The target is the ZU5 domain of human p53-induced death domain-containing protein 1.

Target sequence: VSNACLVPPEGTLLCSSGHPGVKVIFPPGATEEPRRVSMQVVRMAGRELQALLGEPEAAVSPLLCLSQSGPPSFLQPVTVQLPLPSGITGLSLDRSRLHLLYWAPPAATWDDITAQVVLELTHLYARFQVTHFSWYWLWYTT

Starting minibinder sequence: NIEIIAKILIIQFGLQRGAPRERIKRPFVDFIARAKEEGFSLDTARSYMSPELLDIFDEALEQYERENQ

Backbone model:
């Protein structure tokens, strides 16, 4: 299920009732003119993920696809909240094993952008700030 | 449709992590069958693939076509 909104210059919140814990917070000044944005959230079963990646020892968040009218960037950092990977809590995780992955066309590969952001962790969620919309995914090496 | 694209990107990540070519190819055969059932454009799917992934996808497509003649 996707969700969309018009982002005004004063900012707004984008979230989906179908995917609690996924939020995008637009501050004032993120855009000069109203822009359409949308999010799509994809969950994949652990067995399917394991088959595709060959990694029995990883946990993942839902995949988040953020899109927008016009250029893929914003004038101020936008806060993204994702649930932590399945079975992982902010109280017990090893931060060195948590990775924020980023993919935008026409890239050939996913980028690990963990070192480029500050990950703020709670018991159930991670928050980070980005200026460029694309695909985001949290990966935890177990 | 977004789930199909997500699967392509997950497969791309697997390739990036060094998954064997045969492991990468296997899900593409199933992907092609599903994409045809759902009417999802294979040209659109190809637009999300790196050159290396495209080579593997093309092999999977040939295999699918032979198995479904």
């Amino acid at each position: 299920v996707s969700n969309a909104c018009l982002v005004p210059p004063e900012g707004t919140l984008l979230c989906s009732s179908g995917h609690p814990g996924v939020k995008v917070i637009f501050p004032p000044g993120a855009t000069e003119e109203p822009r359409r944005v949308s999010m799509q959230v994809v969950r994949m079963a652990g067995r399917e993920l394991q088959a595709l990646l060959g990694e029995p020892e990883a946990a993942v968040s839902p995949l988040l696809c953020l899109s927008q009218s016009g250029p893929p960037s914003f004038l101020q950092p936008v806060t993204v909240q994702l649930p932590l990977p399945s079975g992982i809590t902010g109280l017990s995780l090893d931060r060195s094993r948590l990775h924020l992955l980023y993919w935008a066309p026409p890239a050939a590969t996913w980028d690990d952008i963990t070192a480029q952001v500050v990950l703020e962790l709670t018991h159930l969620y991670a928050r980070f700030q980005v200026t460029h919309f694309s695909w985001y995914w949290l990966w935890y090496t177990t | 449709n977004i789930e199909i694209i997500a699967k392509i990107l997950i497969i791309q990540f697997g390739l990036q992590r060094g998954a064997p070519r045969e492991r990468i190819k296997r899900p593409f055969v199933d992907f092609i069958a599903r994409a045809k059932e759902e009417g999802f454009s294979l040209d659109t799917a190809r637009s999300y693939m790196s050159p290396e992934l495209l080579d593997i996808f093309d092999e999977a497509l040939e295999q699918y076509e032979r198995e479904n003649q």

All structures and binding effects described here were predicted by computation, not measured in a laboratory.

Trial 1 made the substitutions A6->M and Y48->I in the starting binder. Predicted affinity was slightly lower, and neither was kept. In the binder's first helix, A6 had rested against target V42 and W135, and methionine also reached M44 and L63. In its third helix, isoleucine kept the tyrosine's contact with target W103. Binder I2, K7 and I10 each lost some packing, however, so the longer methionine may have gained its contacts at its neighbours' expense.

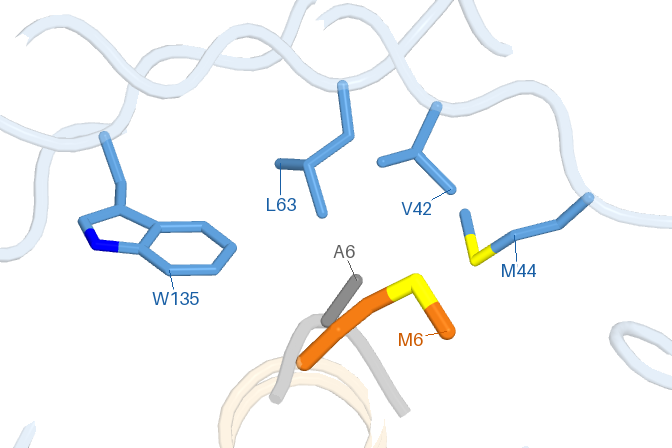
A6->M is shown with the old side chain gray, the new one orange, and target V42, M44, L63 and W135 blue. Only one of the repeated predictions is pictured each time, with dashes for its possible hydrogen bonds; the text follows the consensus of the predictions, so the two can differ.

Trial 2 shortened two first-helix side chains with L9->A and I10->V. Predicted affinity was higher, making this the best design so far. Alanine gave up target W135 but kept W103, W110 and a backbone hydrogen bond to W110, while valine lost only target L49. Binder I5 now reached target W103, and binder Y48 reached target P105. Less bulk perhaps let the helix settle among the tryptophans, though neither substitution was tested alone.

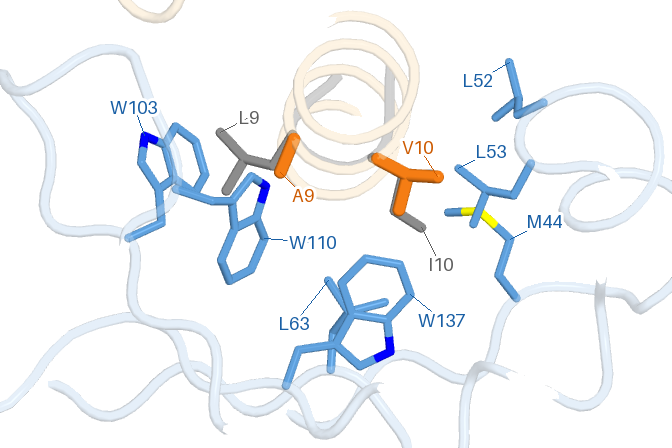
L9->A and I10->V are shown with target M44, L52, L53, L63, W103, W110 and W137.

Trial 3 trimmed the same helix with I2->V and A6->G. Predicted affinity was about the same, and the pair was dropped. Valine lost target C65, and glycine only grazed target L63 and W135. New hydrogen bonds from binder R23 to the target backbone at L52 and L53 may have offset the thinner packing.

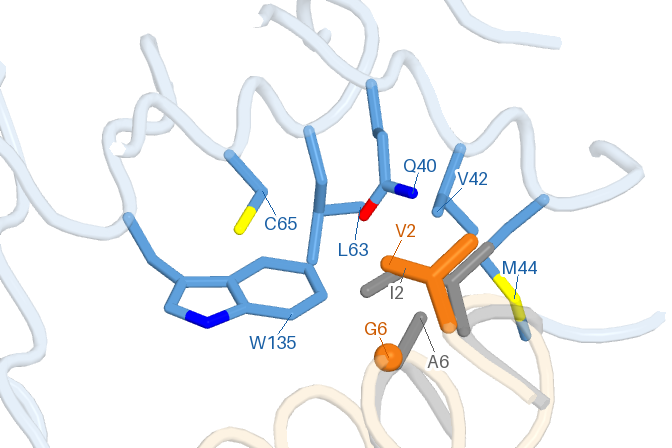
I2->V and A6->G appear beside target Q40, V42, L63, C65 and W135.

Trial 4 paired Q12->L in the first helix with Q69->N at the binder's C-terminus. By the model, binding was about equally likely, so the best design so far stood. Leucine kept the glutamine's contacts with target A108 and T109 and added W103 and W110, while position 69 made no lasting contact. Packing was both gained and lost elsewhere, and the rearrangement brought no clear benefit.

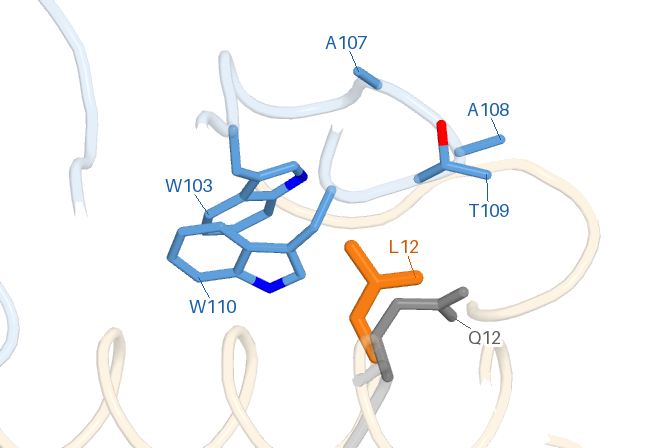
Q12->L is drawn with target W103, A108, T109 and W110.

Trial 5 combined Q12->F, R17->I and A19->V. Predicted affinity was lower, and all three were discarded. Phenylalanine reached target W103 and W110 but left A108, and valine, in a binder loop, met target L53. Late in the first helix, isoleucine still touched target W139 but could not replace the arginine's salt bridge to E55. The cost could not be assigned to any one substitution.

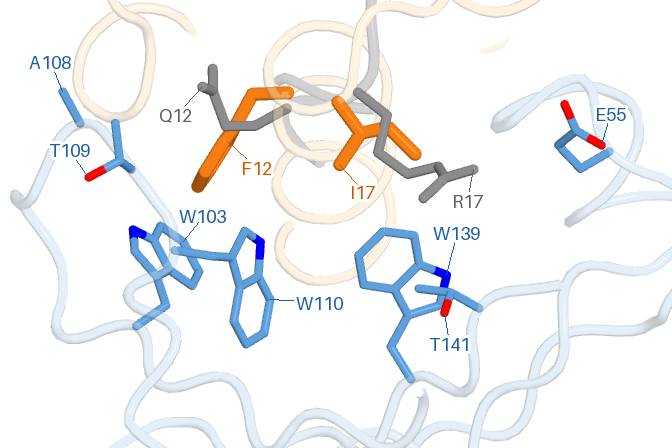
Q12->F and R17->I are shown with target E55, W103, A108, W110 and W139.

Trial 6 removed two positive charges with K7->N and R17->L. Predicted affinity was essentially unchanged, and neither was adopted. The salt bridges to target E48 and E55 both disappeared, while leucine stayed against target W139. These bridges apparently added little, as is common when water competes for charged groups. The lost bridge alone was therefore an unlikely explanation for trial 5.

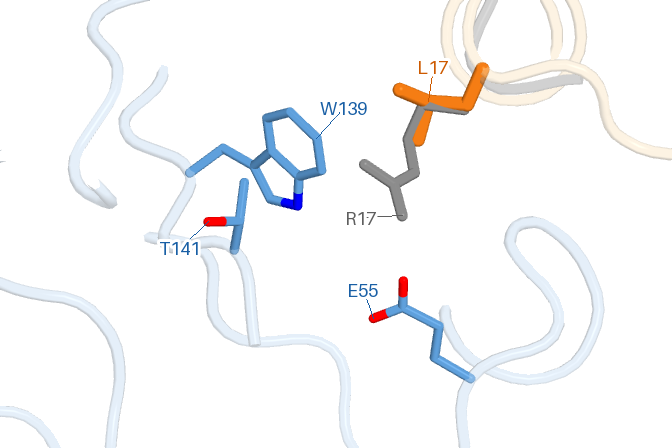
R17->L appears with target E55, W139 and T141.

Trial 7 introduced I2->Q and, in the second helix, R23->M. The model rated this design less likely to bind, and it was set aside. Binder I2 had covered target Q40, V42, C65 and W135, whereas glutamine lost V42 and C65. Position 23 only brushed the target before and after. A polar amide was plausibly a poor match for this largely nonpolar patch of strands.

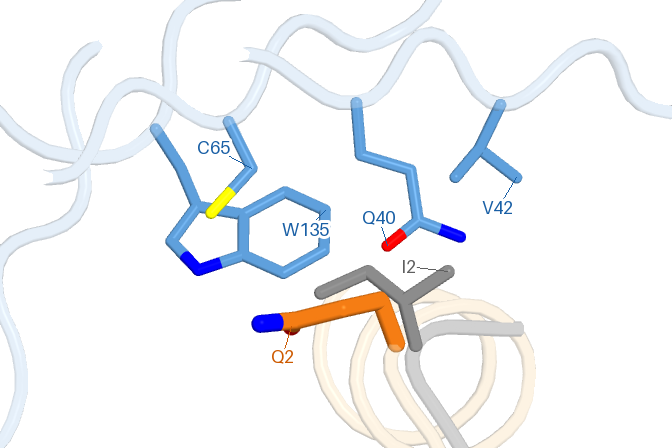
I2->Q is shown beside target Q40, V42, C65 and W135.

Trial 8 made Y48->M in the third helix and S50->E in the following loop. Predicted affinity was lower, so both were dropped. The tyrosine had lain against target W103 and P105, but methionine made only glancing contacts. Glutamate traded a faint contact with target A108 for one with T109. Either losing the aromatic ring or placing a larger, charged residue by the target's loop could explain the result.

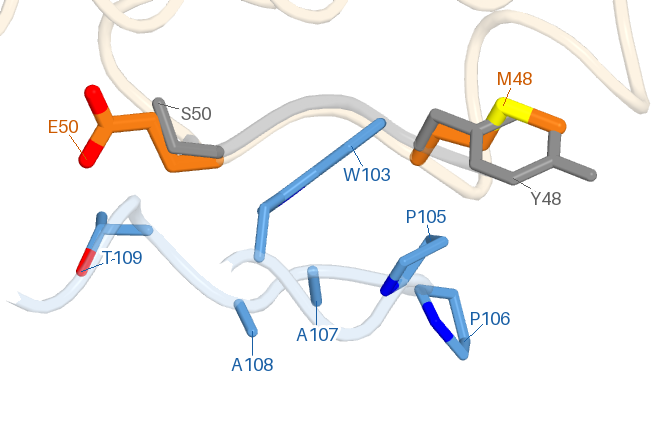
Y48->M and S50->E are drawn with target W103 and P105 through T109.

Trial 9 brought together K7->R, Q12->L and R26->Q. With slightly higher predicted affinity, it became the best design so far. Arginine preserved the lysine's packing against target M44 and its salt bridge to E48. Leucine again added nonpolar contact with target W103 and W110, while position 26, in the second helix, had no stable target partner. Since Q12->L had brought no gain in trial 4, the small benefit may have depended on the other substitutions.

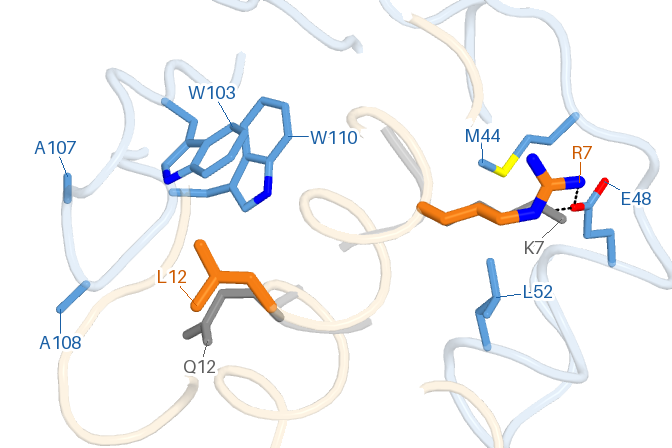
K7->R and Q12->L appear with target M44, E48, L52, W103, A108 and W110.

Trial 10 tested I2->V, F13->K and G18->L. Binding was less likely, by the model, and none was carried forward. Valine again lost target C65. Lysine, in the first helix, retained the phenylalanine's contacts with target L53, L101, W110, W137 and W139, and the loop leucine found no steady partner. Binder V10 and R17 lost their packing against target W137 and W139, respectively. These scattered changes did not single out a cause.

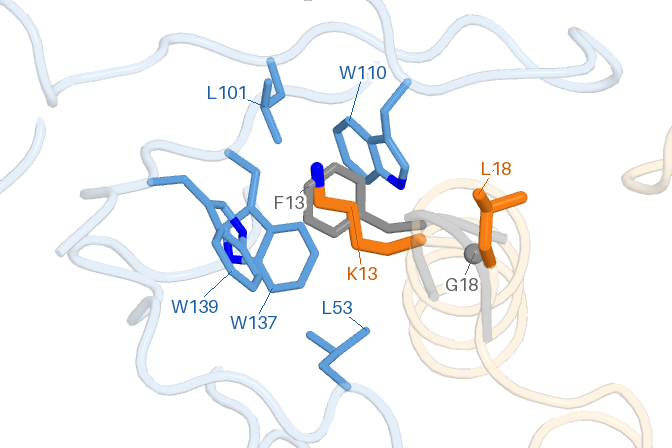
F13->K and G18->L are shown with target L53, L101, W110, W137 and W139.

Trial 11 replaced two first-helix alanines through A6->V and A9->I. Predicted affinity was far lower, and the alanines stayed. Both new side chains touched more of the target, valine adding M44 and L63 and isoleucine adding W135, yet binder I2, R7 and V10 each lost packing. Side chains branched at the beta carbon are bulky near the backbone and favor helices less than alanine does, so they probably fitted this close-packed face poorly.

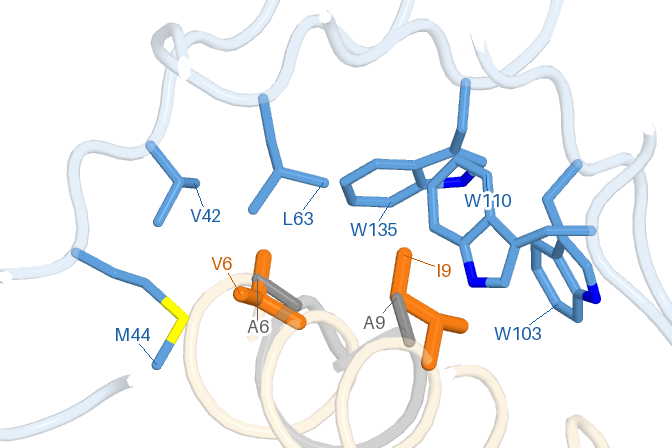
A6->V and A9->I are drawn among target V42, M44, L63, W103, W110 and W135.

Trial 12 made Y48->V and S50->L. The model found the design much less likely to bind, and it was discarded. Valine lost the tyrosine's hold on target W103 and P105, and leucine met target P106 instead of A108. Binder L12 also came away from target A108, T109 and W110, suggesting a disturbance along that whole loop.

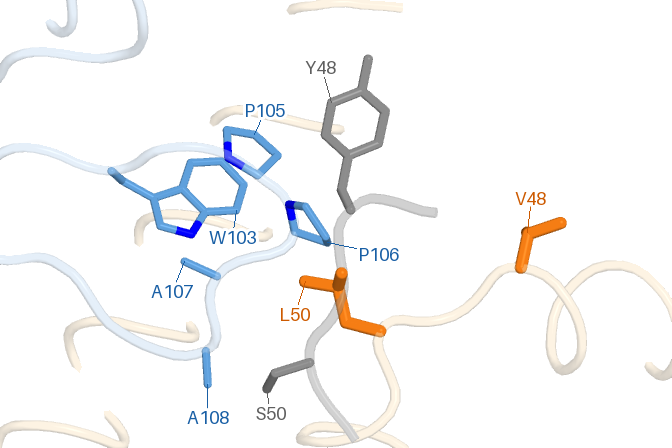
Y48->V and S50->L appear beside target W103 and P105 through A108.

Trial 13 changed adjacent binder loop residues with M49->I and S50->K. Predicted affinity was much lower, and neither was retained. Isoleucine lost a faint contact with target P106, while lysine left target A108 and hydrogen-bonded to the P106 backbone. Binder L12 again lost target A108 and T109, this time with binder Y48 still present. This suggested that a small residue at position 50 helped the binder sit against the target's loop.

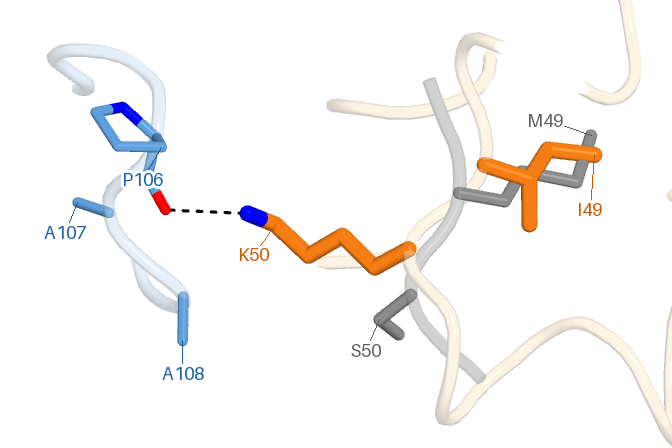
M49->I and S50->K are shown with target P106, A107 and A108, with the old binder overlaid on the new pose.

Trial 14 tried I5->V in the first helix and S47->T in the third. Predicted affinity hardly moved, leaving the best design so far in place. Valine still lay against target W135, and threonine, like serine, only skimmed target P106. Both positions seemed to tolerate a conservative change.

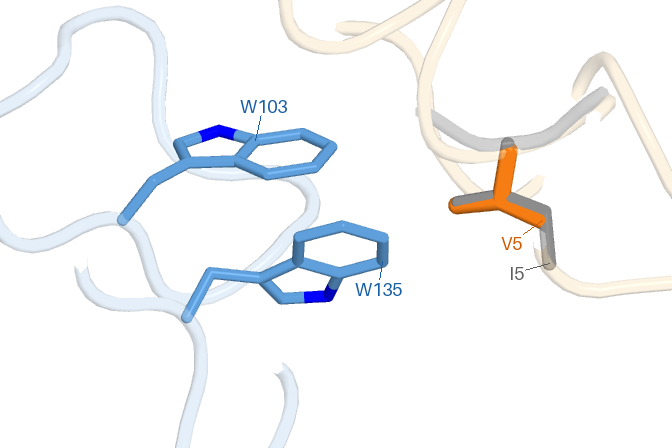
I5->V is drawn with target W103 and W135.

Trial 15 placed I5->F and Q16->M in the first helix. By the model, binding became far less likely, and the pair was rejected. Phenylalanine kept the contact with target W135. Methionine still touched target W110 but lost T109 and the glutamine's hydrogen bond to the W110 backbone. Leaving that backbone group without its partner may have been costly, although the bulkier ring at position 5 could also have contributed.

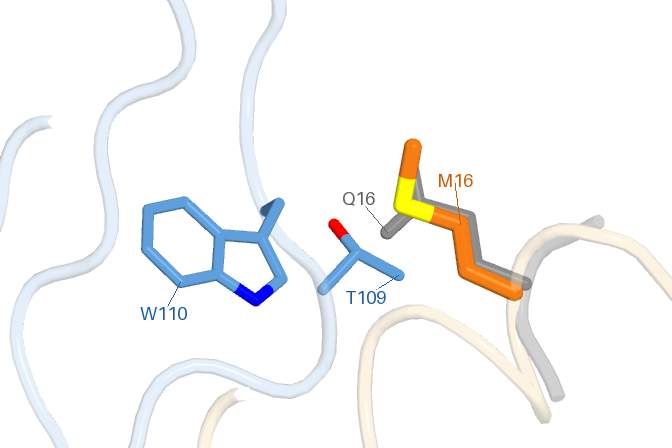
Q16->M appears next to target T109 and W110.

Trial 16 altered the same helix with I2->N, A6->V and I8->W. Predicted affinity was far lower, and none was kept. Asparagine hydrogen-bonded to target Q40 but abandoned V42, C65 and W135. Valine gained no new partners, and tryptophan made no lasting target contact. The result fitted the earlier signs against a polar residue at position 2 and added bulk at position 6, without separating them.

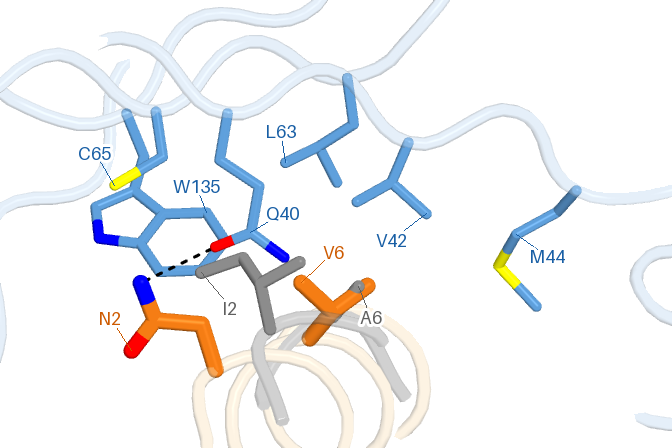
I2->N and A6->V are shown with target Q40, V42, C65 and W135.

Trial 17 combined V10->W, L12->I and Y48->V. The design had lower predicted affinity and was dropped. Tryptophan lost target L53 and W137 and lay against E48, whose salt bridge to binder R7 vanished. Isoleucine lost target A108 and W110, while valine this time kept target W103 and P105. The tryptophan may have been too large for the hydrophobic site, though its effect was not isolated.

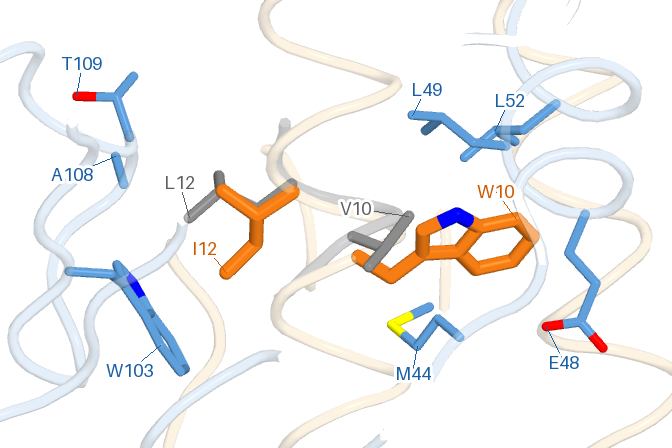
V10->W and L12->I are drawn with target M44, E48, L49, L52, W103, A108 and T109.

Trial 18 made G18->L in a loop, D30->N in the second helix and D55->E in the fourth. The model judged binding less likely, so the best design so far remained. Leucine newly touched target G54, asparagine hydrogen-bonded to the backbone of target A51, and position 55 stayed out of the interface. Meanwhile binder I2, R17 and Y48 lost target V42, W139 and W103, respectively. As possibly in trial 10, replacing the flexible glycine may have strained the binder's loop.

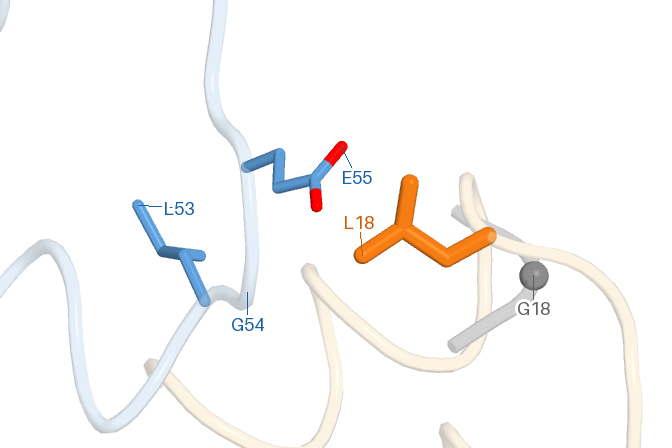
G18->L appears beside target L53, G54 and E55.

Trial 19 paired V10->I with F13->K. Predicted affinity was higher, and both were kept. Isoleucine, the starting residue, retained all of valine's partners and added target L63. Lysine touched the same target residues as phenylalanine: L53, L101, W110, W137 and W139. Its hydrocarbon stem can pack against leucines, and its charged tip might interact favorably with tryptophan rings. Neither substitution could be credited alone, but the result suggested that F13->K was not by itself responsible for trial 10.

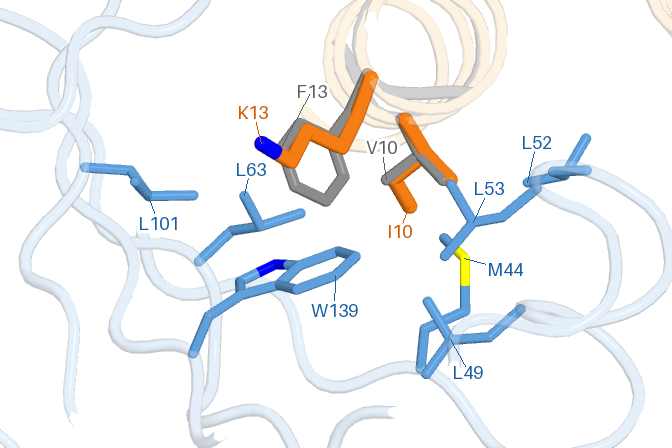
V10->I and F13->K are shown with target M44, L49, L52, L53, L63, L101 and W139.

The design from trial 19 was the best overall, with far higher predicted affinity than the start and a confidently modelled interface. It carried K7->R, L9->A, Q12->L, F13->K and R26->Q.

Final sequence: NIEIIARIAIILKGLQRGAPRERIKQPFVDFIARAKEEGFSLDTARSYMSPELLDIFDEALEQYERENQ

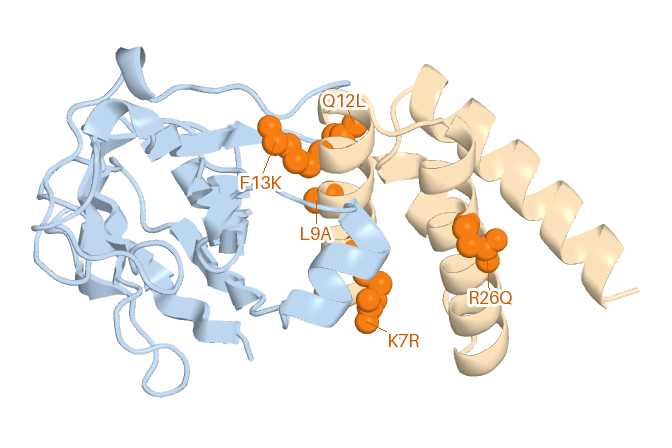
The whole final complex is shown with the target pale blue, the binder pale orange, and side chains that differ from the start as orange spheres.

For this target, the predictions favored a binder helix lying closely against a hydrophobic, tryptophan-rich surface. They favored a nonpolar side chain at binder position 2, against target V42, C65 and W135, and small ones at positions 6 and 9, facing target V42, W135, W103 and W110. Medium aliphatic residues suited position 5 against target W135, position 10 among the target's leucines, and position 12 beside target W103 and W110. The best design placed lysine at position 13 among the target's tryptophans and kept glutamine at 16 to hydrogen-bond with the backbone of target W110. Outside that helix, binder Y48 and a small S50 were preferred against target W103 and the adjoining loop. The salt bridges from binder positions 7 and 17 appeared to matter less.

Because substitutions always came in groups, these preferences remain inferences. The predictions favored avoiding polar residues at binder position 2, extra bulk at 6, 9 and 50, a large ring at 10, and the replacement of Q16, G18 or Y48, even where the new side chain made additional contacts of its own.